Student: The target is a bacterial glycoside hydrolase family 65 C-terminal domain-containing protein.

Target sequence: MKIRKKTFYGRGDHYNHSGYADLIITGLAGLRPRADNTVEVNPLAPARWDWFCLDNIPYHGKILTIVWDKAGTKFAKGKGLRLFSGSKEIAASASLARITGALV

Starting nanobody, numbered sequentially along the chain: QVQLVESGGGLVQPGGSLRLSCAASRSFSDDYIMGWYRQAPGKERESVASHLIGRPPTYADSVKGRFTISRDNAKNTVYLQMNSLKPEDTAVYYCTTLDLLTLEDSWGQGTQVTVSS

Co-folded model of the target and the binder:
Amino acid sequence: MKIRKKTFYGRGDHYNHSGYADLIITGLAGLRPRADNTVEVNPLAPARWDWFCLDNIPYHGKILTIVWDKAGTKFAKGKGLRLFSGSKEIAASASLARITGALV
Amino acid sequence: QVQLVESGGGLVQPGGSLRLSCAASRSFSDDYIMGWYRQAPGKERESVASHLIGRPPTYADSVKGRFTISRDNAKNTVYLQMNSLKPEDTAVYYCTTLDLLTLEDSWGQGTQVTVSS
């Protein structure tokens, strides 16, 4: 099973309405809002999925990208779960597991 | 679209417990993320708990150890067990689903939880 690669909008401090964006960003991809400088991601996407990518996520004045690429062959961003702030990789895991990184 | 009906909200004293129920109009499968969100007056809506079969549940930090999400697939029902309730838990609680095959979401009407002495 695969998910369509997609740019998702959303996550300002004033995010009231887009229930769909909430479910995708905080549910499927598992971005957890925090007040500190730690970015936390804990995806609920099924481990059998070959890949997904959420791009252009506004977060605390930065832009995040969350990538799952089981084989590392879909996005040219490396194998596994990876979290980017801008172009910089700030966290990674070989599996769909909780990861944290410092926002930069 | 899955229709969702929440129940179990109400008025409870600090330290008390409630169990919220969410009945769905059709069967859950491995392809549905079930969740609970809440919104207090004047605040943004926030994720409380989410679950996909085969994955560990996720919780907001403010409720970890106190709240438990669970499912009863035979009854097409998801639950939120809320223990050690605090005044800051006062909010409207919404049941949600996300169908992972269609990427369609569903939201219940909400149920009020009020924690006050």

All structures and changes in binding here are predictions, not measurements.

What happens when the binder's serine 50 goes to methionine, leucine 52 to valine, leucine 103 to methionine and aspartate 105 to asparagine?

Tutor: Predicted affinity is higher, so this variant becomes the parent, the design that further edits build on. In CDR2, Ser50 only grazes target Leu44, whereas Met50 lies against Leu23, Gly27 and Leu44. Val52 keeps target Leu44 but gives up Pro46. In CDR3, Met103 trades target Ile3 and Tyr20 for Phe8 and Ile24, while Asn105 still touches Tyr20 but loses the hydrogen bond to its backbone. No single edit can take the credit.

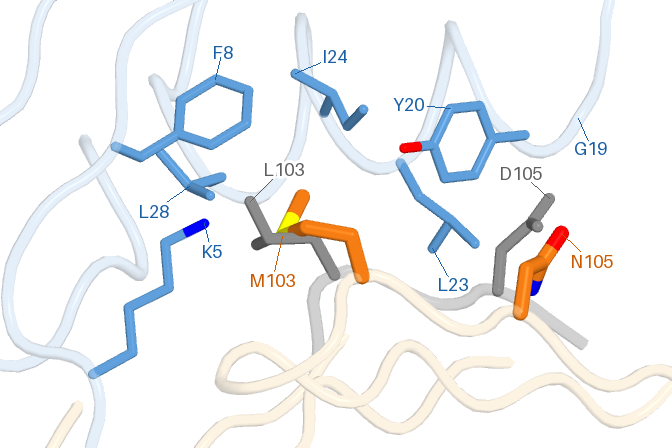
Leucine 103 to methionine and aspartate 105 to asparagine near target Phe8, Tyr20 and Ile24, with old side chains gray, new ones orange and target residues blue. Here and below, any dashes link polar atoms that lie close in one sampled model; only those that persist from model to model count as bonds in the text.

Student: What about methionine 50 to isoleucine?

Tutor: The calculation strongly disfavors it. Ile50 keeps target Leu44 but loses Leu23 and Gly27. Both side chains are hydrophobic, but the shorter, branched one probably cannot reach across to the target's helix.

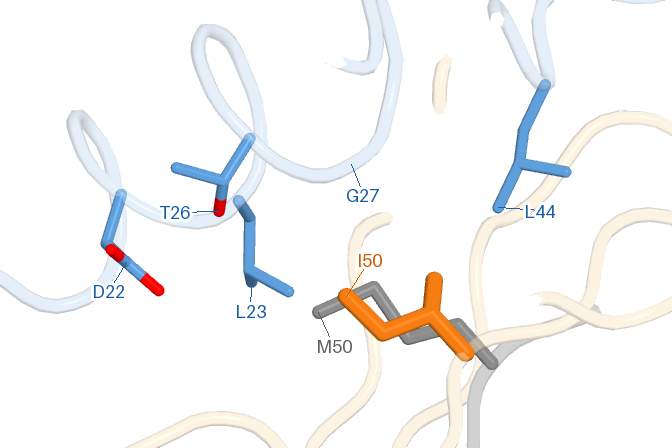
Methionine 50 to isoleucine, with target Leu23, Gly27 and Leu44.

Student: And isoleucine 33 to glutamate, in CDR1?

Tutor: That is predicted to be very damaging. Ile33 rests on target Gly27 and Leu28, and the variant has no reliable pose. A likely reason is the cost of burying a carboxylate against a nonpolar surface.

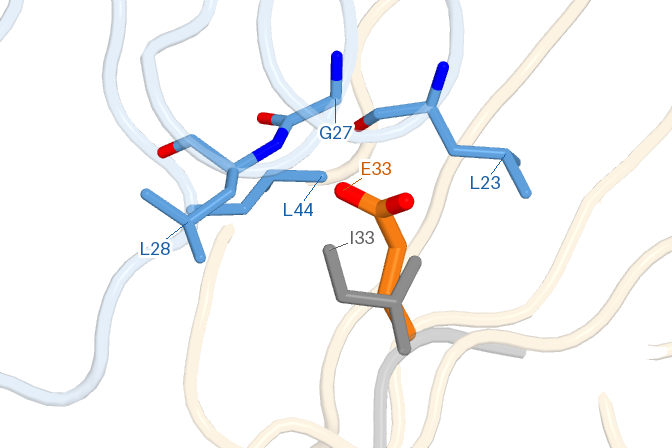
Isoleucine 33 to glutamate, beside target Gly27 and Leu28.

Student: How does leucine 101 to aspartate fare in CDR3?

Tutor: Predicted affinity is about the same, and the parent stays. Leu101 leans on target Arg4 and Lys5. Asp101 forms salt bridges with Arg4 and Arg48 and a hydrogen bond to the Lys5 backbone, but binder Asp30 loses its own bridge to Arg4. The gains and losses may cancel.

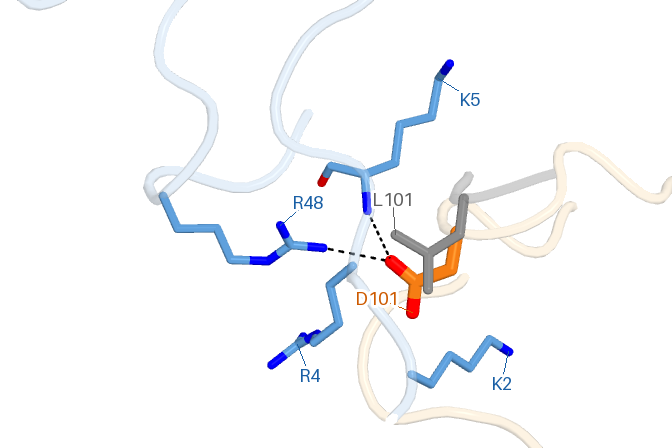
Leucine 101 to aspartate, among target Arg4, Lys5 and Arg48.

Student: Suppose serine 29 goes to glutamine, arginine 55 to glutamine, tyrosine 59 to glycine and leucine 98 to phenylalanine?

Tutor: Predicted affinity is much lower. In the parent, Arg55 hydrogen-bonds to the backbone of target Pro43 and Leu96, Tyr59 uses its own backbone to bond to target Arg32, and Leu98 sits on target Tyr20 and Leu23. Ser29 hardly participates. The variant cannot be placed with confidence, so which edit matters most is unclear.

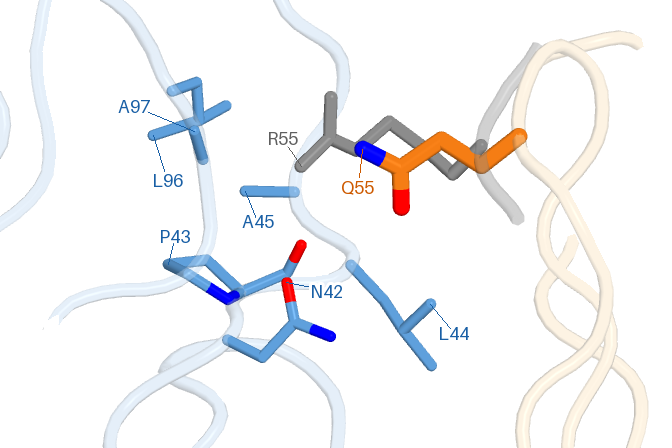
Arginine 55 to glutamine, laid onto the parent's pose near target Pro43 and Leu96.

Student: What of serine 29 to glycine, isoleucine 33 to serine, valine 52 to alanine and asparagine 105 to arginine?

Tutor: This set is heavily disfavored by the calculation, and no dependable pose emerges. Shrinking binder residues 33 and 52 plausibly removes nonpolar cover from target Gly27, Leu28 and Leu44. The long, charged side chain at 105, which faces target Tyr20 in the parent, could also contribute.

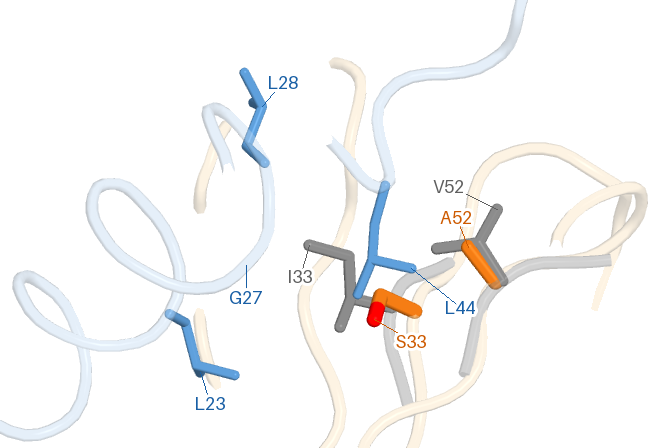
Isoleucine 33 to serine and valine 52 to alanine, laid onto the parent's pose by target Gly27, Leu28 and Leu44.

Student: And aspartate 30 to threonine, aspartate 31 to glutamate and asparagine 105 to alanine?

Tutor: They are predicted to be tolerated, with no real gain, and are not kept. Both CDR1 positions lose their salt bridges to target Arg4, but Glu31 preserves the one to Arg48, and Ala105 still touches target Tyr20. This suggests the Arg4 bridges are dispensable.

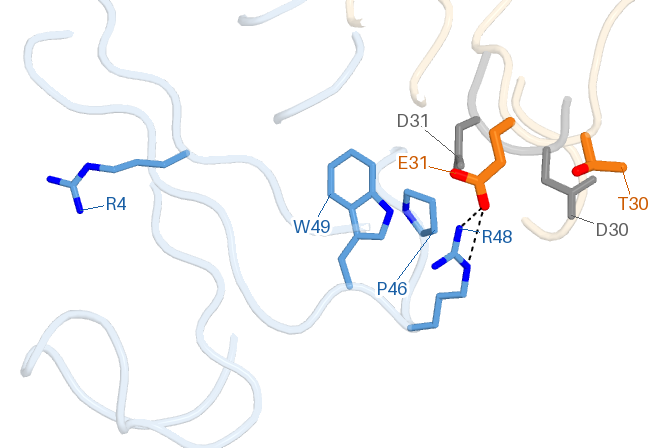
Aspartate 30 to threonine and aspartate 31 to glutamate, near target Arg4 and Arg48.

Student: What does leucine 98 to lysine do?

Tutor: It lowers predicted affinity sharply. Leu98, in CDR3, nestles against target Tyr20 and Leu23, and with lysine the binder finds no convincing placement. That hydrophobic patch probably offers a charged group too little to replace the water it must shed.

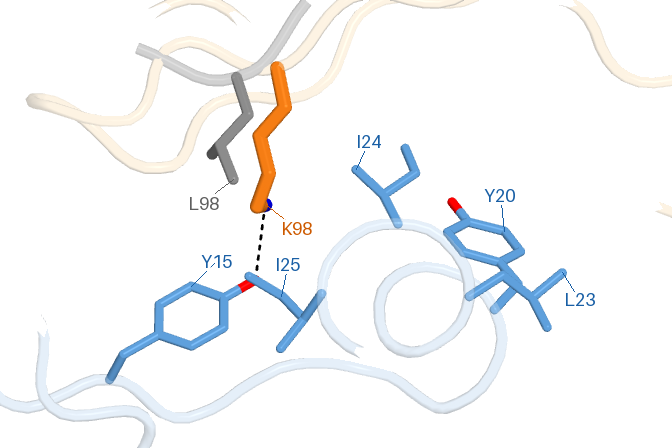
Leucine 98 to lysine, with target Tyr20, Leu23 and Ile24.

Student: How about methionine 50 to serine, valine 52 to isoleucine, methionine 103 to alanine and asparagine 105 to lysine?

Tutor: The combination is predicted to be severely damaging. There is no trustworthy pose to read new contacts from. In the parent, the two methionines cover target Phe8, Leu23, Ile24, Gly27 and Leu44, so shortening both is a plausible cause, though the other edits may share the blame.

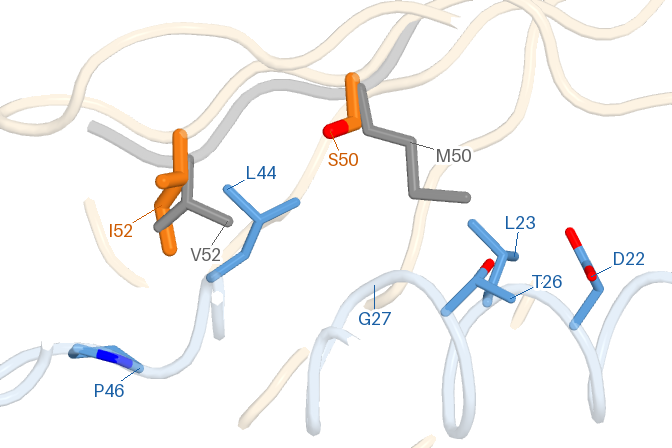
Methionine 50 to serine and valine 52 to isoleucine, laid onto the parent's pose near target Leu23, Gly27 and Leu44.

Student: What about isoleucine 33 to leucine?

Tutor: The calculation favors it, and this variant is the new parent. Leu33 touches target Gly27 and Leu28 just as Ile33 does. Elsewhere, binder Leu98 gains target Leu28, and binder Asp30 loses its bridge to Arg4. Moving the branch point away from the backbone may let the nonpolar cluster settle better, but the contacts do not establish that.

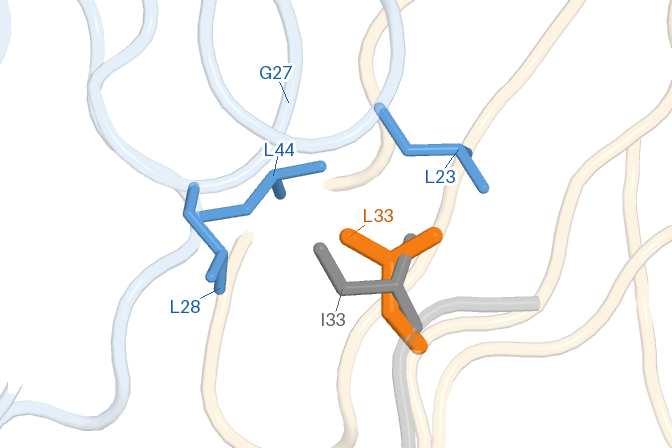
Isoleucine 33 to leucine, against target Gly27 and Leu28.

Student: And the binder's phenylalanine 28 to leucine, in CDR1?

Tutor: Predicted affinity is essentially unchanged, so the parent stands. Neither side chain has a lasting contact with the target. A few contacts appear elsewhere, including a hydrogen bond from the binder's Met103 backbone to target Tyr20, without evident benefit.

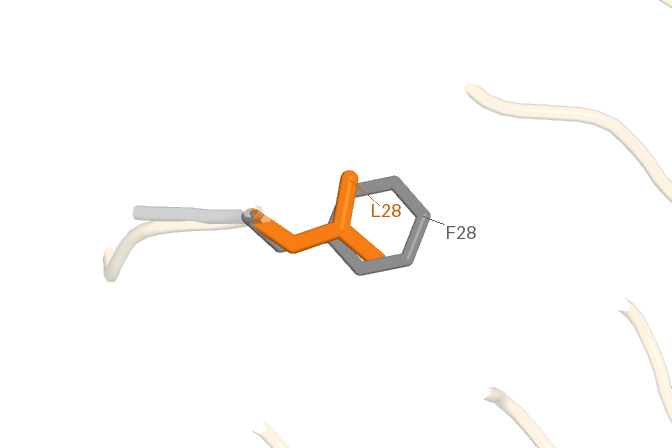
Phenylalanine 28 to leucine, with no target residue near enough to draw.

Student: With Leu33 in place, how does methionine 50 to isoleucine fare?

Tutor: Predicted affinity is again far lower. Ile50 holds only target Leu44, losing Leu23 and Gly27. Binder Leu33 picks up Leu23, but that apparently cannot replace methionine's reach.

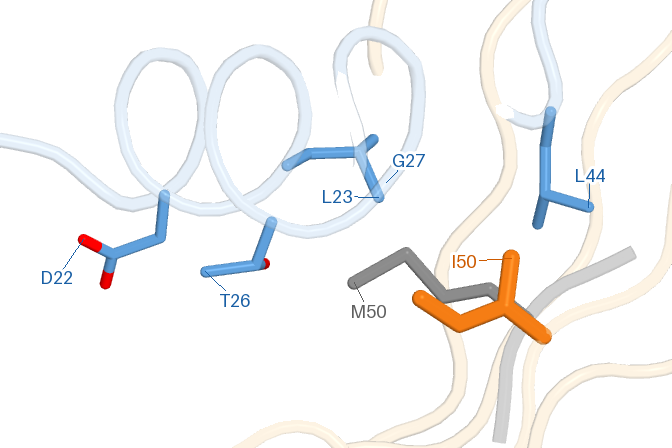
Methionine 50 to isoleucine, near target Leu23, Thr26, Gly27 and Leu44.

Student: What about leucine 98 to phenylalanine on its own?

Tutor: It is disfavored by the calculation. Phe98 keeps leucine's contacts with target Tyr20 and Leu28 and adds Leu23 and Ile24, so the contacts do not explain the drop. Perhaps the rigid ring crowds the site. Touching more residues need not mean fitting better.

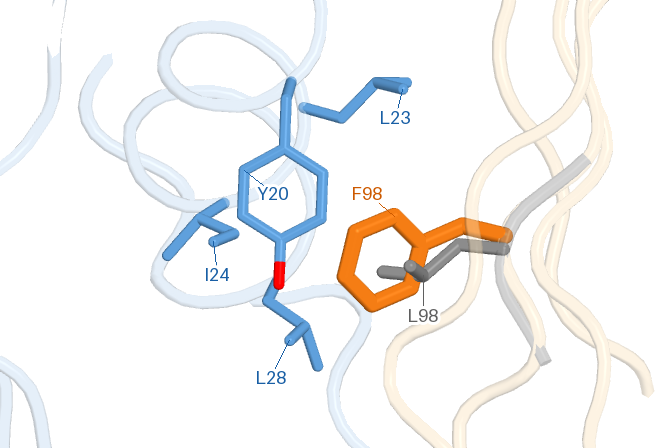
Leucine 98 to phenylalanine, among target Tyr20, Leu23, Ile24 and Leu28.

Student: Suppose leucine 33 goes to threonine, threonine 58 to tyrosine, threonine 96 to leucine and leucine 100 to isoleucine?

Tutor: Together they are predicted to be highly damaging. Thr33 loses target Gly27, Ile100 loses target Leu28, and binder residue 96 moves from target Leu23 to Ile24. Tyr58 adds target Arg32. The whole pose shifts, bringing framework Arg45 onto target Tyr20 and Leu23 while framework Tyr37 leaves Asp22. The central packing seems disturbed, though no edit can be singled out.

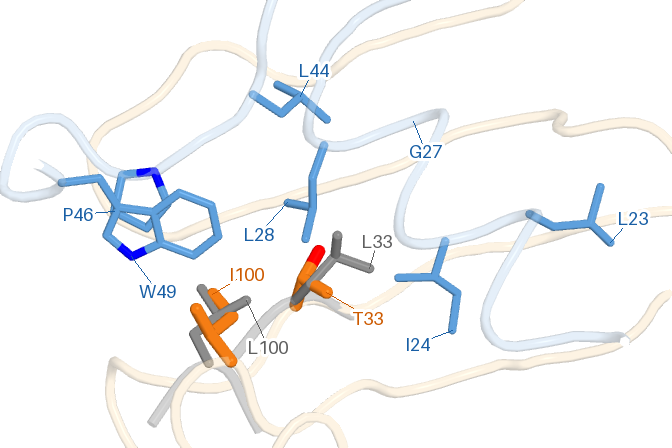
Leucine 100 to isoleucine and leucine 33 to threonine, with target Gly27, Leu28, Pro46 and Trp49.

Student: And methionine 103 to isoleucine?

Tutor: Predicted affinity is lower. Met103 extends to Phe8 on a target strand. Ile103 instead lies against target Tyr20 and bonds to it through its own backbone. The longer, flexible chain probably suits this spot because it reaches the Phe8 ring.

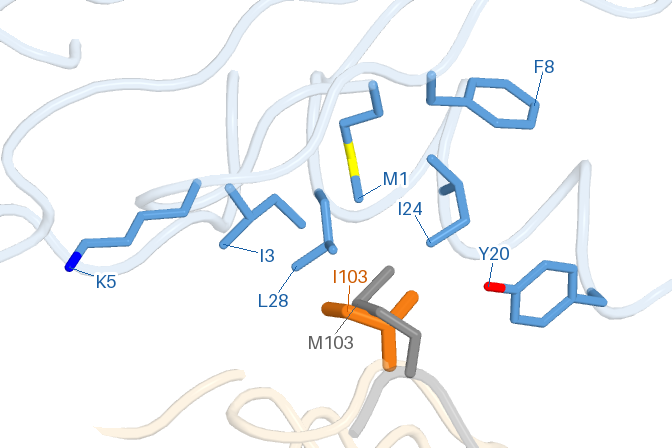
Methionine 103 to isoleucine, with target Phe8 and Tyr20.

Student: What comes of aspartate 31 to serine, valine 52 to threonine, arginine 55 to threonine and tyrosine 59 to phenylalanine?

Tutor: The calculation disfavors this variant by a wide margin. Ser31 loses the salt bridge to target Arg48, and Thr55 loses the hydrogen bonds to the backbone of target Pro43 and Leu96. Phe59 keeps its backbone bond to target Arg32. Thr52 gains a bond to the target's Leu44 backbone and binder Asp30 takes up Arg48, but these apparently do not compensate.

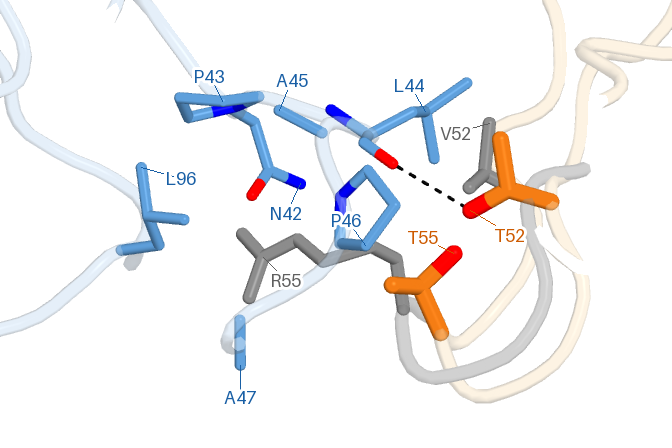
Arginine 55 to threonine and valine 52 to threonine, by target Pro43, Leu44 and Leu96.

Student: What does aspartate 31 to serine do alone?

Tutor: It is predicted to be damaging, though less so than that set. Serine only brushes target Arg48, where aspartate forms a salt bridge, which suggests the negative charge matters. Binder Met50 also slips off target Leu23 and Leu44.

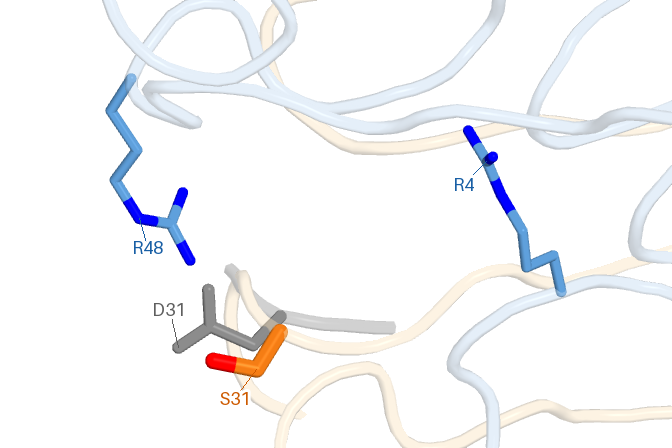
Aspartate 31 to serine, beside target Arg4 and Arg48.

Student: How about phenylalanine 28 to leucine, methionine 34 to valine and threonine 58 to asparagine?

Tutor: These are predicted to be advantageous, and all three pass into the parent. Binder residues 28 and 34 have no persistent target contact before or after, and Asn58 touches target Leu44 as threonine does. The Met103 backbone gains a bond to target Tyr20, but that also appears with the neutral edit at 28 alone. The contacts leave this gain unexplained.

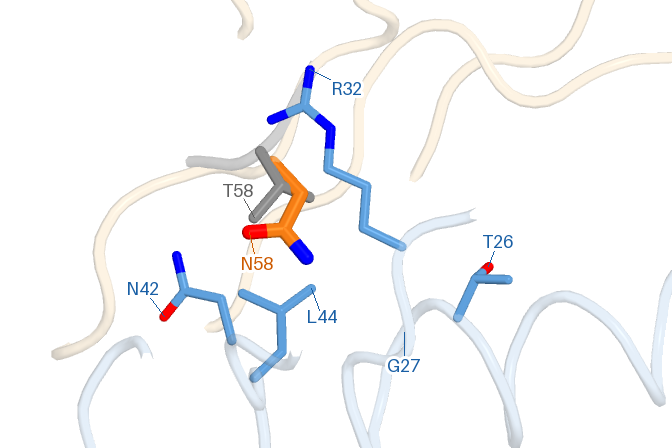
Threonine 58 to asparagine, near target Arg32 and Leu44.

Student: And asparagine 105 to aspartate?

Tutor: Predicted affinity stays about level, and the edit is not kept. Either side chain rests on target Tyr20. Binder Leu98 and Trp107 gain target Leu23 as Met50 and Thr96 lose it, and Met50 also leaves target Leu44. Individual contacts can evidently shift without a net cost.

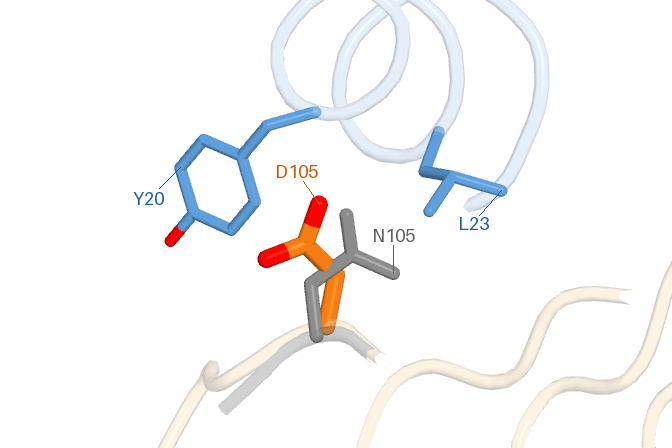
Asparagine 105 to aspartate, with target Tyr20 and Leu23.

Student: Which design is best overall?

Tutor: It is the current parent, which differs from the start by carrying Leu28, Leu33, Val34, Met50, Val52, Asn58, Met103 and Asn105. Its predicted affinity is far higher than the starting nanobody's, and its interface is modelled with confidence.

Its sequence: QVQLVESGGGLVQPGGSLRLSCAASRSLSDDYLVGWYRQAPGKERESVAMHVIGRPPNYADSVKGRFTISRDNAKNTVYLQMNSLKPEDTAVYYCTTLDLLTMENSWGQGTQVTVSS

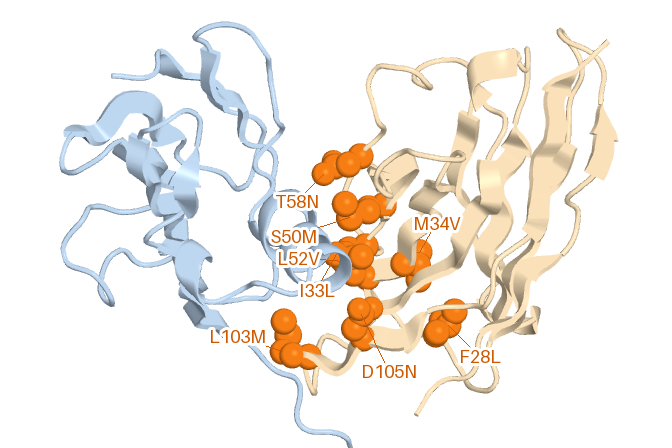
The final complex, with the target pale blue, the binder pale orange and side chains that differ from the start as orange spheres.

Student: So what does this target want from a binder?

Tutor: The predictions favor well-fitted aliphatic side chains over the target's helical Tyr20, Leu23, Gly27 and Leu28 and the adjoining Phe8 and Leu44. On the binder, that means methionine at 50 and 103, probably for reach, and leucine at 33 and 98. Framework Tyr37 also meets the helix, and binder Leu100 covers target Pro46 and Trp49, though neither is tested alone.

Around that core, they favor an acidic residue at 31 facing target Arg48. Binder Arg55 looks worth keeping for its hydrogen bonds to the target's backbone, although it changes only alongside other edits. There is more freedom at 30, 101 and 105, where some substitutions are predicted to be tolerated.

They argue against charge at 33 or 98, isoleucine in place of either methionine, a bulky phenylalanine at 98 and loss of the acid at 31. Extra contacts alone do not ensure higher predicted affinity.